Researcher: Which surface of the target does the binder cover?

Modeller: The target is a DUF3874 domain-containing protein from Phocaeicola vulgatus, and the sequence may be one domain of it. The modelled site is mostly helical: Ile11, Ser14, Leu15, Tyr17, Ser18, Cys19, Val40, Lys43, Ala44, Glu47 and Thr48, joined by Ser45, Arg81 and Leu82 from loops. Greasy and small side chains thus lie alongside charged ones. Structures and rankings alike are computed; no binding has been measured.

Researcher: These are the two starting chains, the second a nanobody.
Target: MRNDAFLRRPIEESLFYSCFSLPRDGEKFQRWTIGQIYEVMKKASPETMRDVKMRTFGKHLALMGVKKLHTRYGDQYLLNRL
Starting binder: QVQLQESGGGLVQPGGSLRLSCAASGLTSRVIIMSWYRQAPGKERELVATTFVRVNITQYADSVKGRFTISRDNAKNTVSLQMNSLKPEDTAVYYCNLVSLSGSSFESYWGQGTQVTVSS

The predicted pose of the binder on its target:
Amino acid sequence: MRNDAFLRRPIEESLFYSCFSLPRDGEKFQRWTIGQIYEVMKKASPETMRDVKMRTFGKHLALMGVKKLHTRYGDQYLLNRL
Amino acid sequence: QVQLQESGGGLVQPGGSLRLSCAASGLTSRVIIMSWYRQAPGKERELVATTFVRVNITQYADSVKGRFTISRDNAKNTVSLQMNSLKPEDTAVYYCNLVSLSGSSFESYWGQGTQVTVSS
């Protein structure tokens, strides 16, 4: 069960889904680093991202079910830009 | 060419209500975020309420939860803010902000502001 009180839904989650979508099984996807995701979101709403730290947001993406690849060059998230 | 015009501000007694409106003209790209901000004298601009159009999710600053309601007009790029149980601390210039997506670029538009004064 999900509700805002239980999950403590931060405003940046809503911003994320205004900028990106999660690929369904078999759907094409793009590979995004946390830095690239952060920059897109910061350009979309600097005010929303003012107090959002990149490391903390990376952990939040995992809780949101965003899949990633662990590569020797760093983590890459599997997303599509809207 | 894009213009945002706020309206509905004014002087009101504590406990009163006001409804702000923001009308957009000249906007040709898809609006993805609609927000109200406010700025009191000597303070930084702060987010009051925002709605994320695609996901239809609305969030509020803690200081206004339960008192303010943001809404959108079904047919237009128009956003409103219903402000109930107003307090002197709500005194500020209120600004409308729209963020649109044009191709891969975000564009942010601001209105000129409307004064809200809550005073006996």
Numbering runs sequentially along each chain. The first trial makes two CDR2 substitutions, T50L and F52L. What happens?

Modeller: The pair ranks lower than the starting design, which stays the incumbent. Neither version settles into a pose that can be trusted, so no contact explains the result. Both new side chains are greasy, and Phe52 loses its aromatic ring.

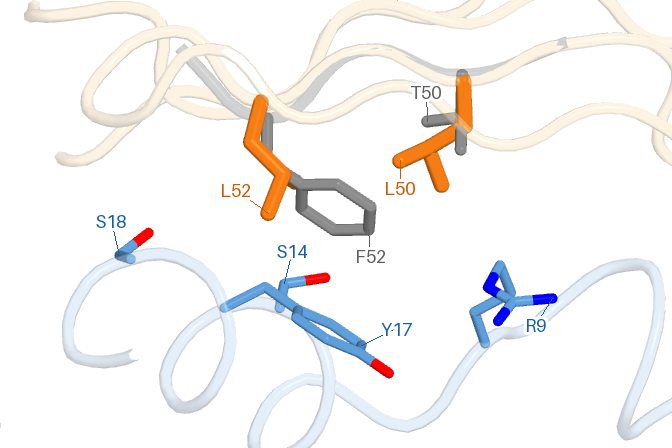
Binder substitutions T50L and F52L, old side chains gray and new ones orange, near target residues Arg9, Ser14, Tyr17 and Ser18 in blue. In every panel, a dashed line is a polar contact in that particular model; some don't hold up in repeat predictions, and the text doesn't count them.

Researcher: The next trial, also in CDR2, joins F52L with R54S. Does that change the picture?

Modeller: It is disfavored by the calculation, and the incumbent is kept. Arg54 gives up its positive charge for a small polar side chain, while Phe52 again becomes Leu. The poses are still too uncertain to assign blame to either change.

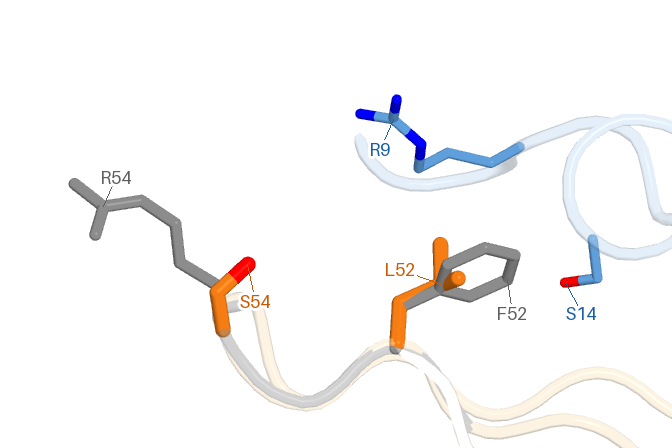
Binder substitutions F52L and R54S near target residues Arg9 and Ser14.

Researcher: Now T28I in CDR1 and S105D in CDR3. How does this pair fare?

Modeller: The predicted effect is positive, and both substitutions are carried forward. The complex now has a pose clear enough to read, yet neither Ile28 nor Asp105 holds a steady contact with the target. An acidic Asp105 could suit a surface containing Lys43 and Arg81, but that is only an inference from charge.

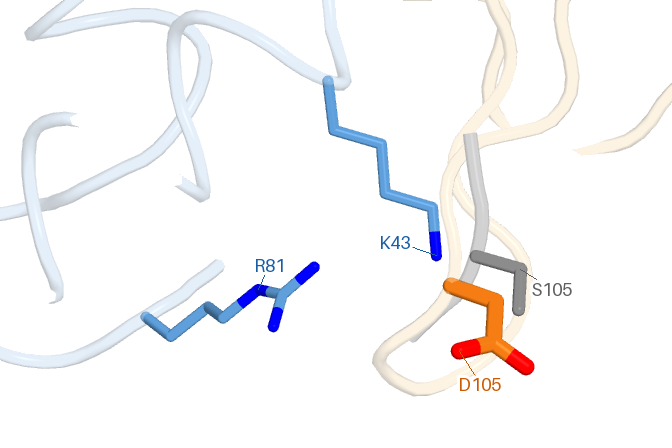
Binder substitution S105D near target residues Lys43 and Arg81.

Researcher: From that incumbent, a trial makes F52N and I57L, both in CDR2. What is the result?

Modeller: It ranks far lower, so the incumbent stands. There, binder Phe52 lies against target Ile11, Ser14 and Leu15, while Ile57 only grazes Ser14. The variant has no dependable pose. Polar Asn is probably a poor replacement for Phe in that greasy contact, though I57L may contribute.

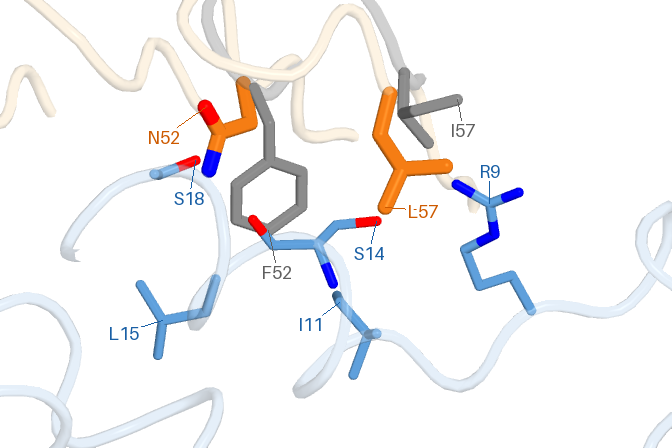
Binder substitutions F52N and I57L near target residues Arg9, Ile11, Ser14, Leu15 and Ser18.

Researcher: Suppose position 52 stays greasy: F52I, with L101K in CDR3?

Modeller: Strongly disfavored by the calculation; the incumbent remains. Ile52 keeps the greasy character but not the aromatic ring. Leu101 had only a light touch on target Arg81 and Leu82, and Lys101 would bring a positive charge near Arg81, a likely source of repulsion. The pose is lost, and the two effects can't be separated.

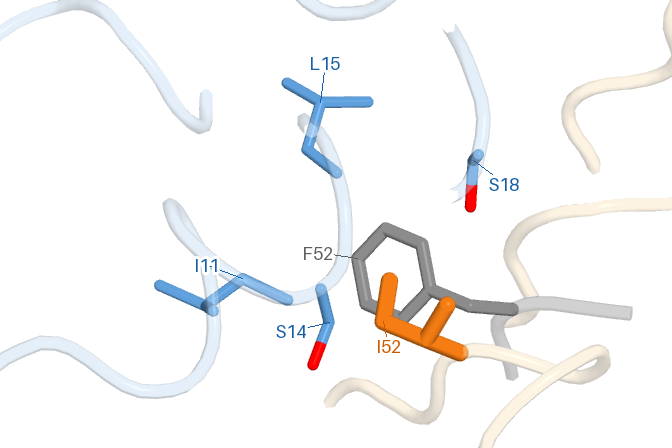
Binder substitution F52I near target residues Ile11, Ser14, Leu15 and Ser18.

Researcher: Three substitutions come next: F52M and Q59V in CDR2, and F106W in CDR3. Where does that land?

Modeller: Far below the incumbent, which is unchanged. Before the trial, Phe106 sits against target Cys19, Val40, Lys43 and Ala44, and the Gln59 side chain hydrogen-bonds to the backbone of Arg9 while touching Ile11. No reliable pose survives to show what replaces these contacts. The larger Trp may fit poorly, but three changes at once leave the cause open.

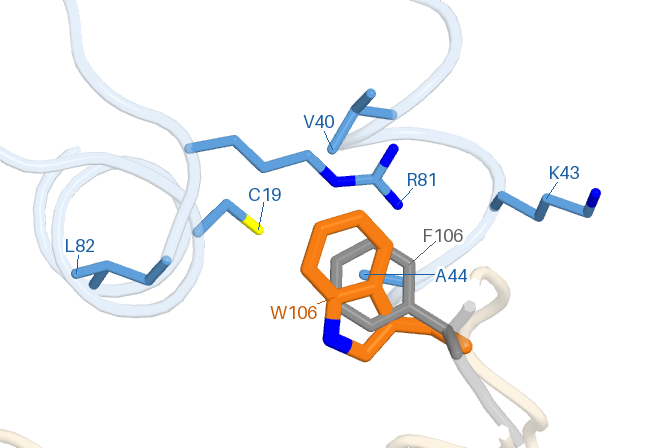
Binder substitution F106W near target residues Cys19, Val40, Lys43, Ala44, Arg81 and Leu82.

Researcher: And I32D in CDR1 with S104I in CDR3?

Modeller: The predicted effect is neutral, so neither is carried forward. Ile32 only brushed target Ser18, and Asp32 has no steady contact. At 104, a backbone hydrogen bond to Arg81 gives way to a light touch. Leu101 gains contact with Ser18, while Val99 loses Ala44 and Phe106 loses Cys19. These gains and losses may roughly cancel.

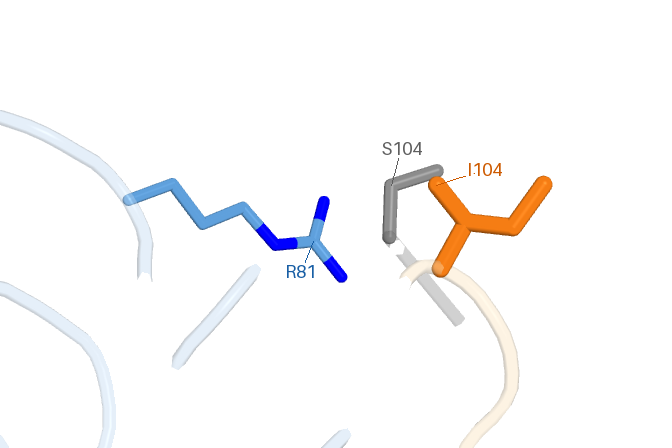
Binder substitution S104I near target residue Arg81.

Researcher: What about two bulky aromatics in CDR3, V99W and S104Y?

Modeller: The predicted effect is strongly negative, and the incumbent holds. Val99 had been resting on target Ala44, and the backbone of Ser104 had been bonded to Arg81. With both side chains much larger, the pose can't be trusted. Crowding is a plausible reason, without showing which aromatic matters more.

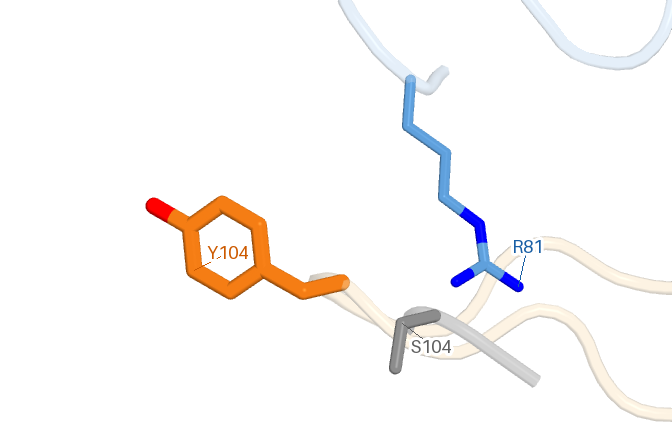
Binder substitution S104Y near target residue Arg81.

Researcher: Then a single substitution, F52Y in CDR2, which keeps the ring. Is that enough?

Modeller: No, it ranks lower, and here nothing else changes. Phe52 contacts target Ile11, Ser14 and Leu15, whereas the Tyr52 variant has no pose worth reading. Tyr differs by one hydroxyl, so the likely inference is that this added polar group is unwelcome in a largely greasy contact.

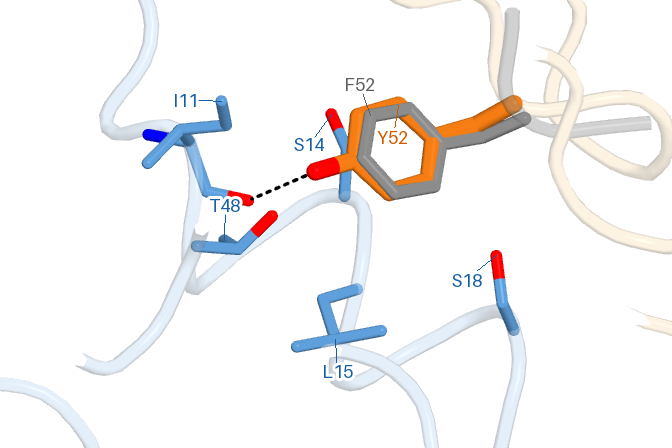
Binder substitution F52Y near target residues Ile11, Ser14, Leu15, Ser18 and Thr48.

Researcher: Next, Q59V in CDR2 returns, now with L101I in CDR3. What does the calculation say?

Modeller: It favors the pair, which joins the incumbent. Val59 gives up the side-chain hydrogen bond to the backbone of target Arg9 but keeps its contact with Ile11. Ile101 now sits firmly against Leu82. Elsewhere, Val55 gains Ser14 and Asp105 forms a salt bridge with Lys43, while Val99 loses Ala44. Greasy side chains probably suit Ile11 and Leu82, though the credit is shared.

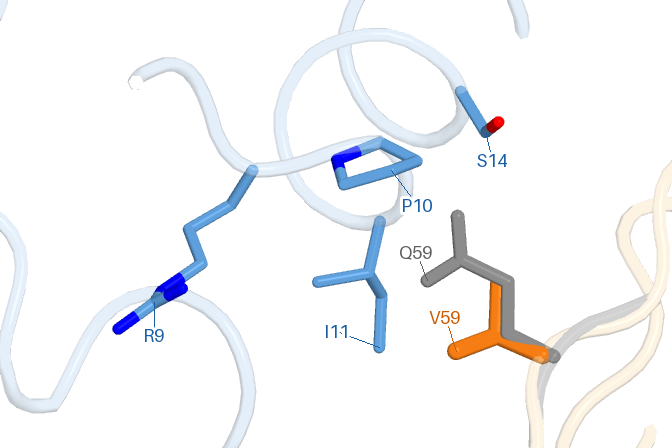
Binder substitution Q59V near target residues Arg9, Pro10, Ile11 and Ser14.

Researcher: From the updated incumbent, V59T in CDR2 and F106Y in CDR3. Any benefit?

Modeller: None: the pair ranks far lower and is dropped. Val59 had contacted target Ile11, and Phe106 had covered Cys19, Val40, Lys43, Ala44 and Arg81. Both replacements add a hydroxyl, perhaps costly among greasy neighbors. The pose dissolves, and this trial alone can't say which change does the damage.

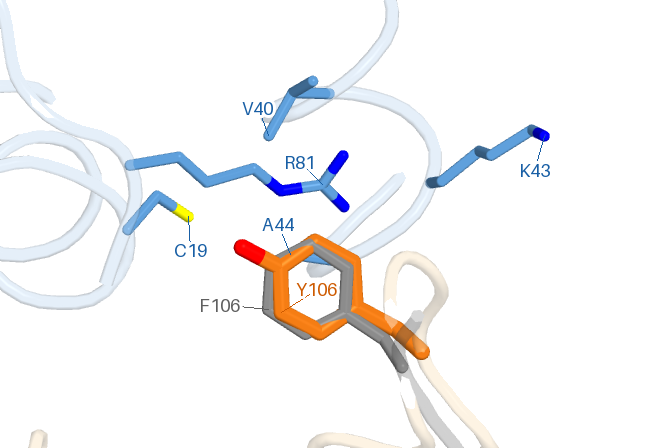
Binder substitution F106Y near target residues Cys19, Val40, Lys43, Ala44 and Arg81.

Researcher: Back in CDR2, F52Q is paired with I57Y. How do they rank?

Modeller: Far lower, leaving the incumbent in place. Phe52's contact with target Ile11, Ser14 and Leu15 disappears along with any credible pose, as does Ile57's slight touch on Ser14. Gln is polar and lacks a ring, so it probably can't stand in for Phe, but I57Y may also do harm.

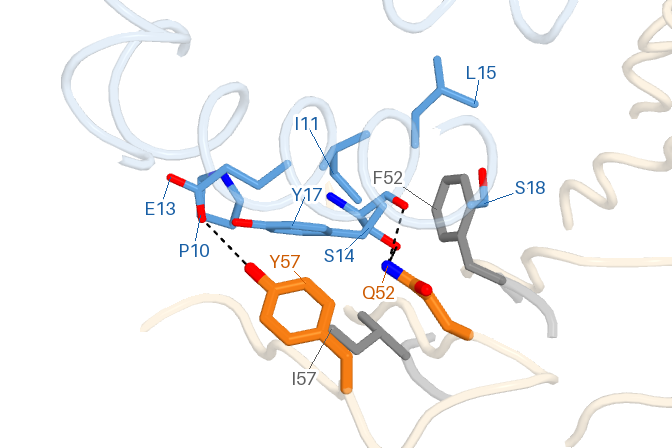
Binder substitutions F52Q and I57Y near target residues Pro10, Ile11, Glu13, Ser14, Leu15, Tyr17 and Ser18.

Researcher: A triple follows: I33N in CDR1, V55P in CDR2 and D105T in CDR3. What is its effect?

Modeller: Strongly negative by prediction; none is kept. Ile33 had lightly touched target Leu15, Ala44 and Ser45, Val55 had lain against Ser14 and Tyr17, and Asp105 had paired with Lys43. Thr105 has no charge to keep that salt bridge. No trustworthy pose remains, and the three contributions can't be divided.

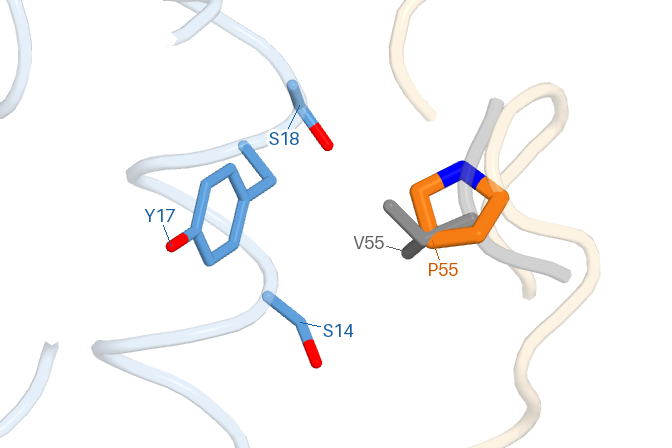
Binder substitution V55P near target residues Ser14, Tyr17 and Ser18.

Researcher: F106Y appears again, this time beside V55L in CDR2. Does the partner matter?

Modeller: This pair is rated about level with the incumbent, so it isn't adopted. Leu55 keeps target Ser14 and Tyr17. Tyr106 keeps Val40, Lys43 and Ala44 but loses Cys19 and Arg81, and the Asp105 salt bridge with Lys43 goes too. Tyr106 is therefore tolerated in this setting, which casts more suspicion on V59T in the earlier pairing without proving it.

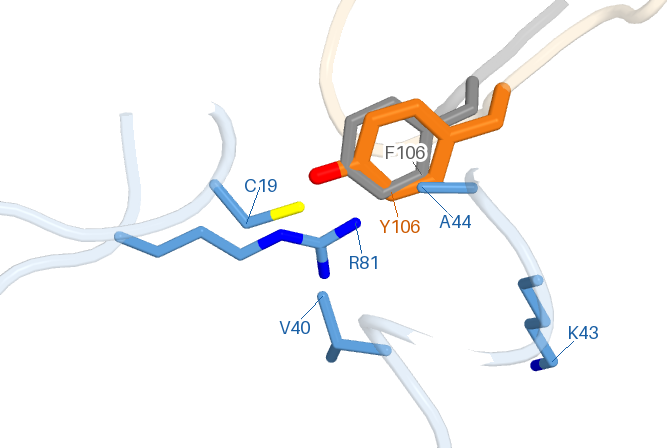
Binder substitution F106Y near target residues Cys19, Val40, Lys43, Ala44 and Arg81.

Researcher: Three more together: I57T in CDR2, with S100A and S104N in CDR3. Where do they rank?

Modeller: Higher, and all three enter the incumbent. Thr57 makes a fuller contact with target Ser14 than Ile57 did. Asn104 preserves the backbone hydrogen bond to Arg81, Ala100 has no steady contact, and Ile32 gains Ser18. A small, polar Thr may suit Ser14 better, but the gain belongs to the trio.

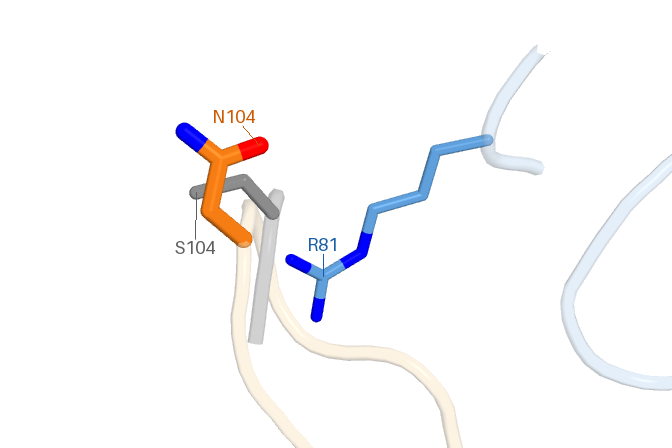
Binder substitution S104N near target residue Arg81.

Researcher: From there, R30T in CDR1, T57G in CDR2 and I101D in CDR3. What changes?

Modeller: The ranking barely moves, so the incumbent stays. Asp101 trades its contact with target Leu82 for a salt bridge to Arg81, as opposite charges allow. Against that, Thr30 drops a light touch on Leu82, Gly57 only grazes Ser14, Ile32 loses Ser18, and the backbone bond from Asn104 to Arg81 breaks. Arg54 shifts its hydrogen bond from the backbone of Tyr17 to that of Ser18.

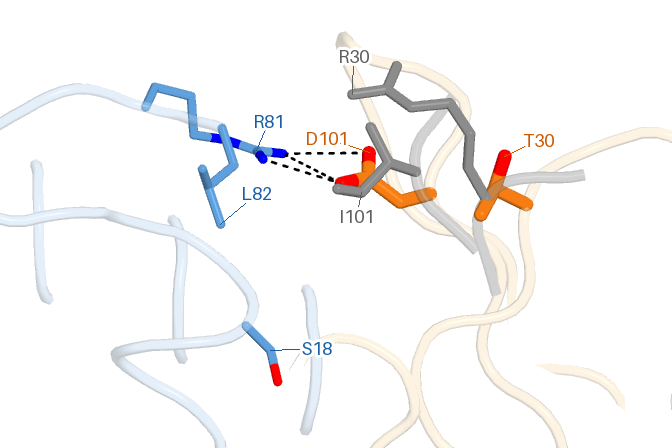
Binder substitutions I101D and R30T near target residues Ser18, Arg81 and Leu82.

Researcher: Now T50M in CDR2, on its own?

Modeller: The calculation favors it, and Met50 is carried forward. Thr50 had only brushed target Ile11; Met50 lightly reaches Ile11, Ser45, Glu47 and Thr48. Thr57 also gains a hydrogen bond to Ser14. The longer, greasy side chain probably helps by reaching more of the surface, and no other substitution shares the credit.

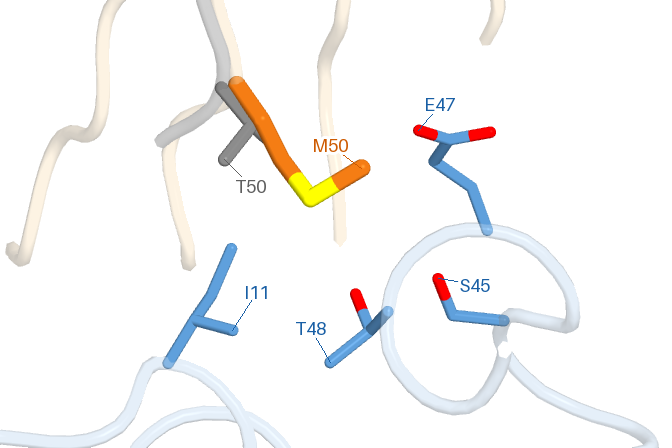
Binder substitution T50M near target residues Ile11, Ser45, Glu47 and Thr48.

Researcher: With Met50 in place, F52P and V55I in CDR2. Does the loop tolerate them?

Modeller: The pair ranks far lower and is rejected. Pro52 keeps target Ser14 but loses Ile11 and Leu15; Ile55 keeps Tyr17 but loses Ser14. Binder Glu44 and Arg45 pick up polar contacts with target Arg50, and Ile33 gains Ser18, yet framework Leu47 leaves Glu47. Losing the Phe ring's greasy contact is a likely part of the cost.

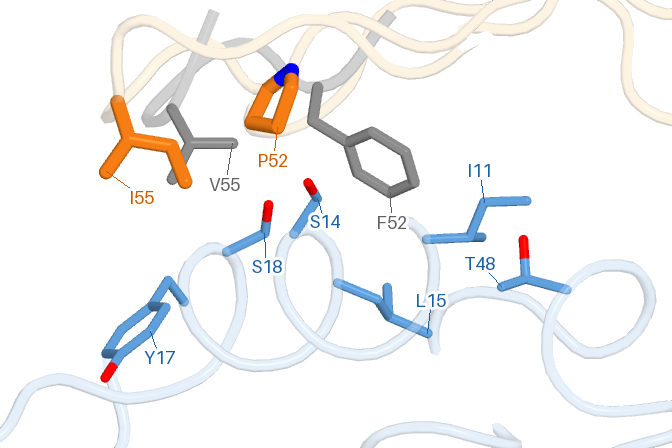
Binder substitutions F52P and V55I near target residues Ile11, Ser14, Leu15, Tyr17, Ser18 and Thr48.

Researcher: And I32F in CDR1 with F106N in CDR3?

Modeller: A large negative effect is predicted, so the incumbent is retained. Phe32 extends its contact from target Ser18 to Cys19 and Ala44. Asn106 holds Ala44 and hydrogen-bonds to Arg81 and the backbone of Val40, but the greasy contact with Cys19 and Val40 is gone. Those polar bonds apparently don't compensate, although I32F is not cleared.

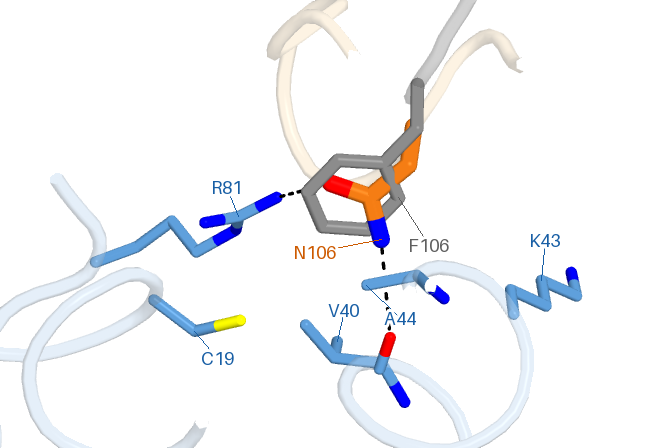
Binder substitution F106N near target residues Cys19, Val40, Lys43, Ala44 and Arg81.

Researcher: Which design stands at the end?

Modeller: The T50M design is the overall best, ranked far above the start and with a confident predicted interface. It carries T28I, T50M, I57T, Q59V, S100A, L101I, S104N and S105D.
Final binder: QVQLQESGGGLVQPGGSLRLSCAASGLISRVIIMSWYRQAPGKERELVAMTFVRVNTTVYADSVKGRFTISRDNAKNTVSLQMNSLKPEDTAVYYCNLVAISGNDFESYWGQGTQVTVSS

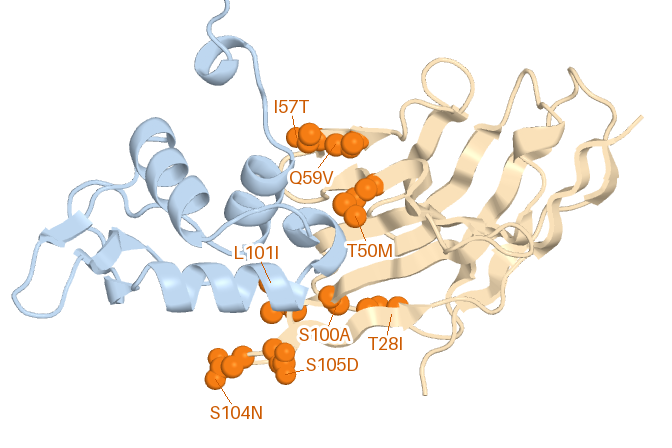
The whole final complex, with the target pale blue, the binder pale orange and the side chains that differ from the start as orange spheres.

Researcher: What, then, does this target want from a binder?

Modeller: The predictions favor Phe at 52, against target Ile11, Ser14 and Leu15. Every replacement tried there ranks lower, but only Tyr was tested alone. Phe106 covers Cys19, Val40, Lys43 and Ala44; Tyr is tolerated in one pairing, while Trp and Asn appear only in losing combinations.

Around these, the calculation favors a long, greasy Met50, the one gain traced to a single substitution. It also supports Val59 on Ile11, Val or Leu at 55 near Ser14 and Tyr17, and a small, polar Thr57 beside Ser14. Ile101 suits Leu82, and Asp101 can turn to Arg81 instead. Position 104 can bond to Arg81 through its backbone, so a modest side chain such as Asn seems sufficient. Asp105 can pair with Lys43, but that salt bridge looks optional, since one variant loses it without dropping in rank.

The predictions advise against polar or ringless replacements at 52, and urge caution with Lys101, Pro55 and bulky aromatics at 99 and 104. Those cautions remain tentative, because each of these substitutions was tried only alongside others.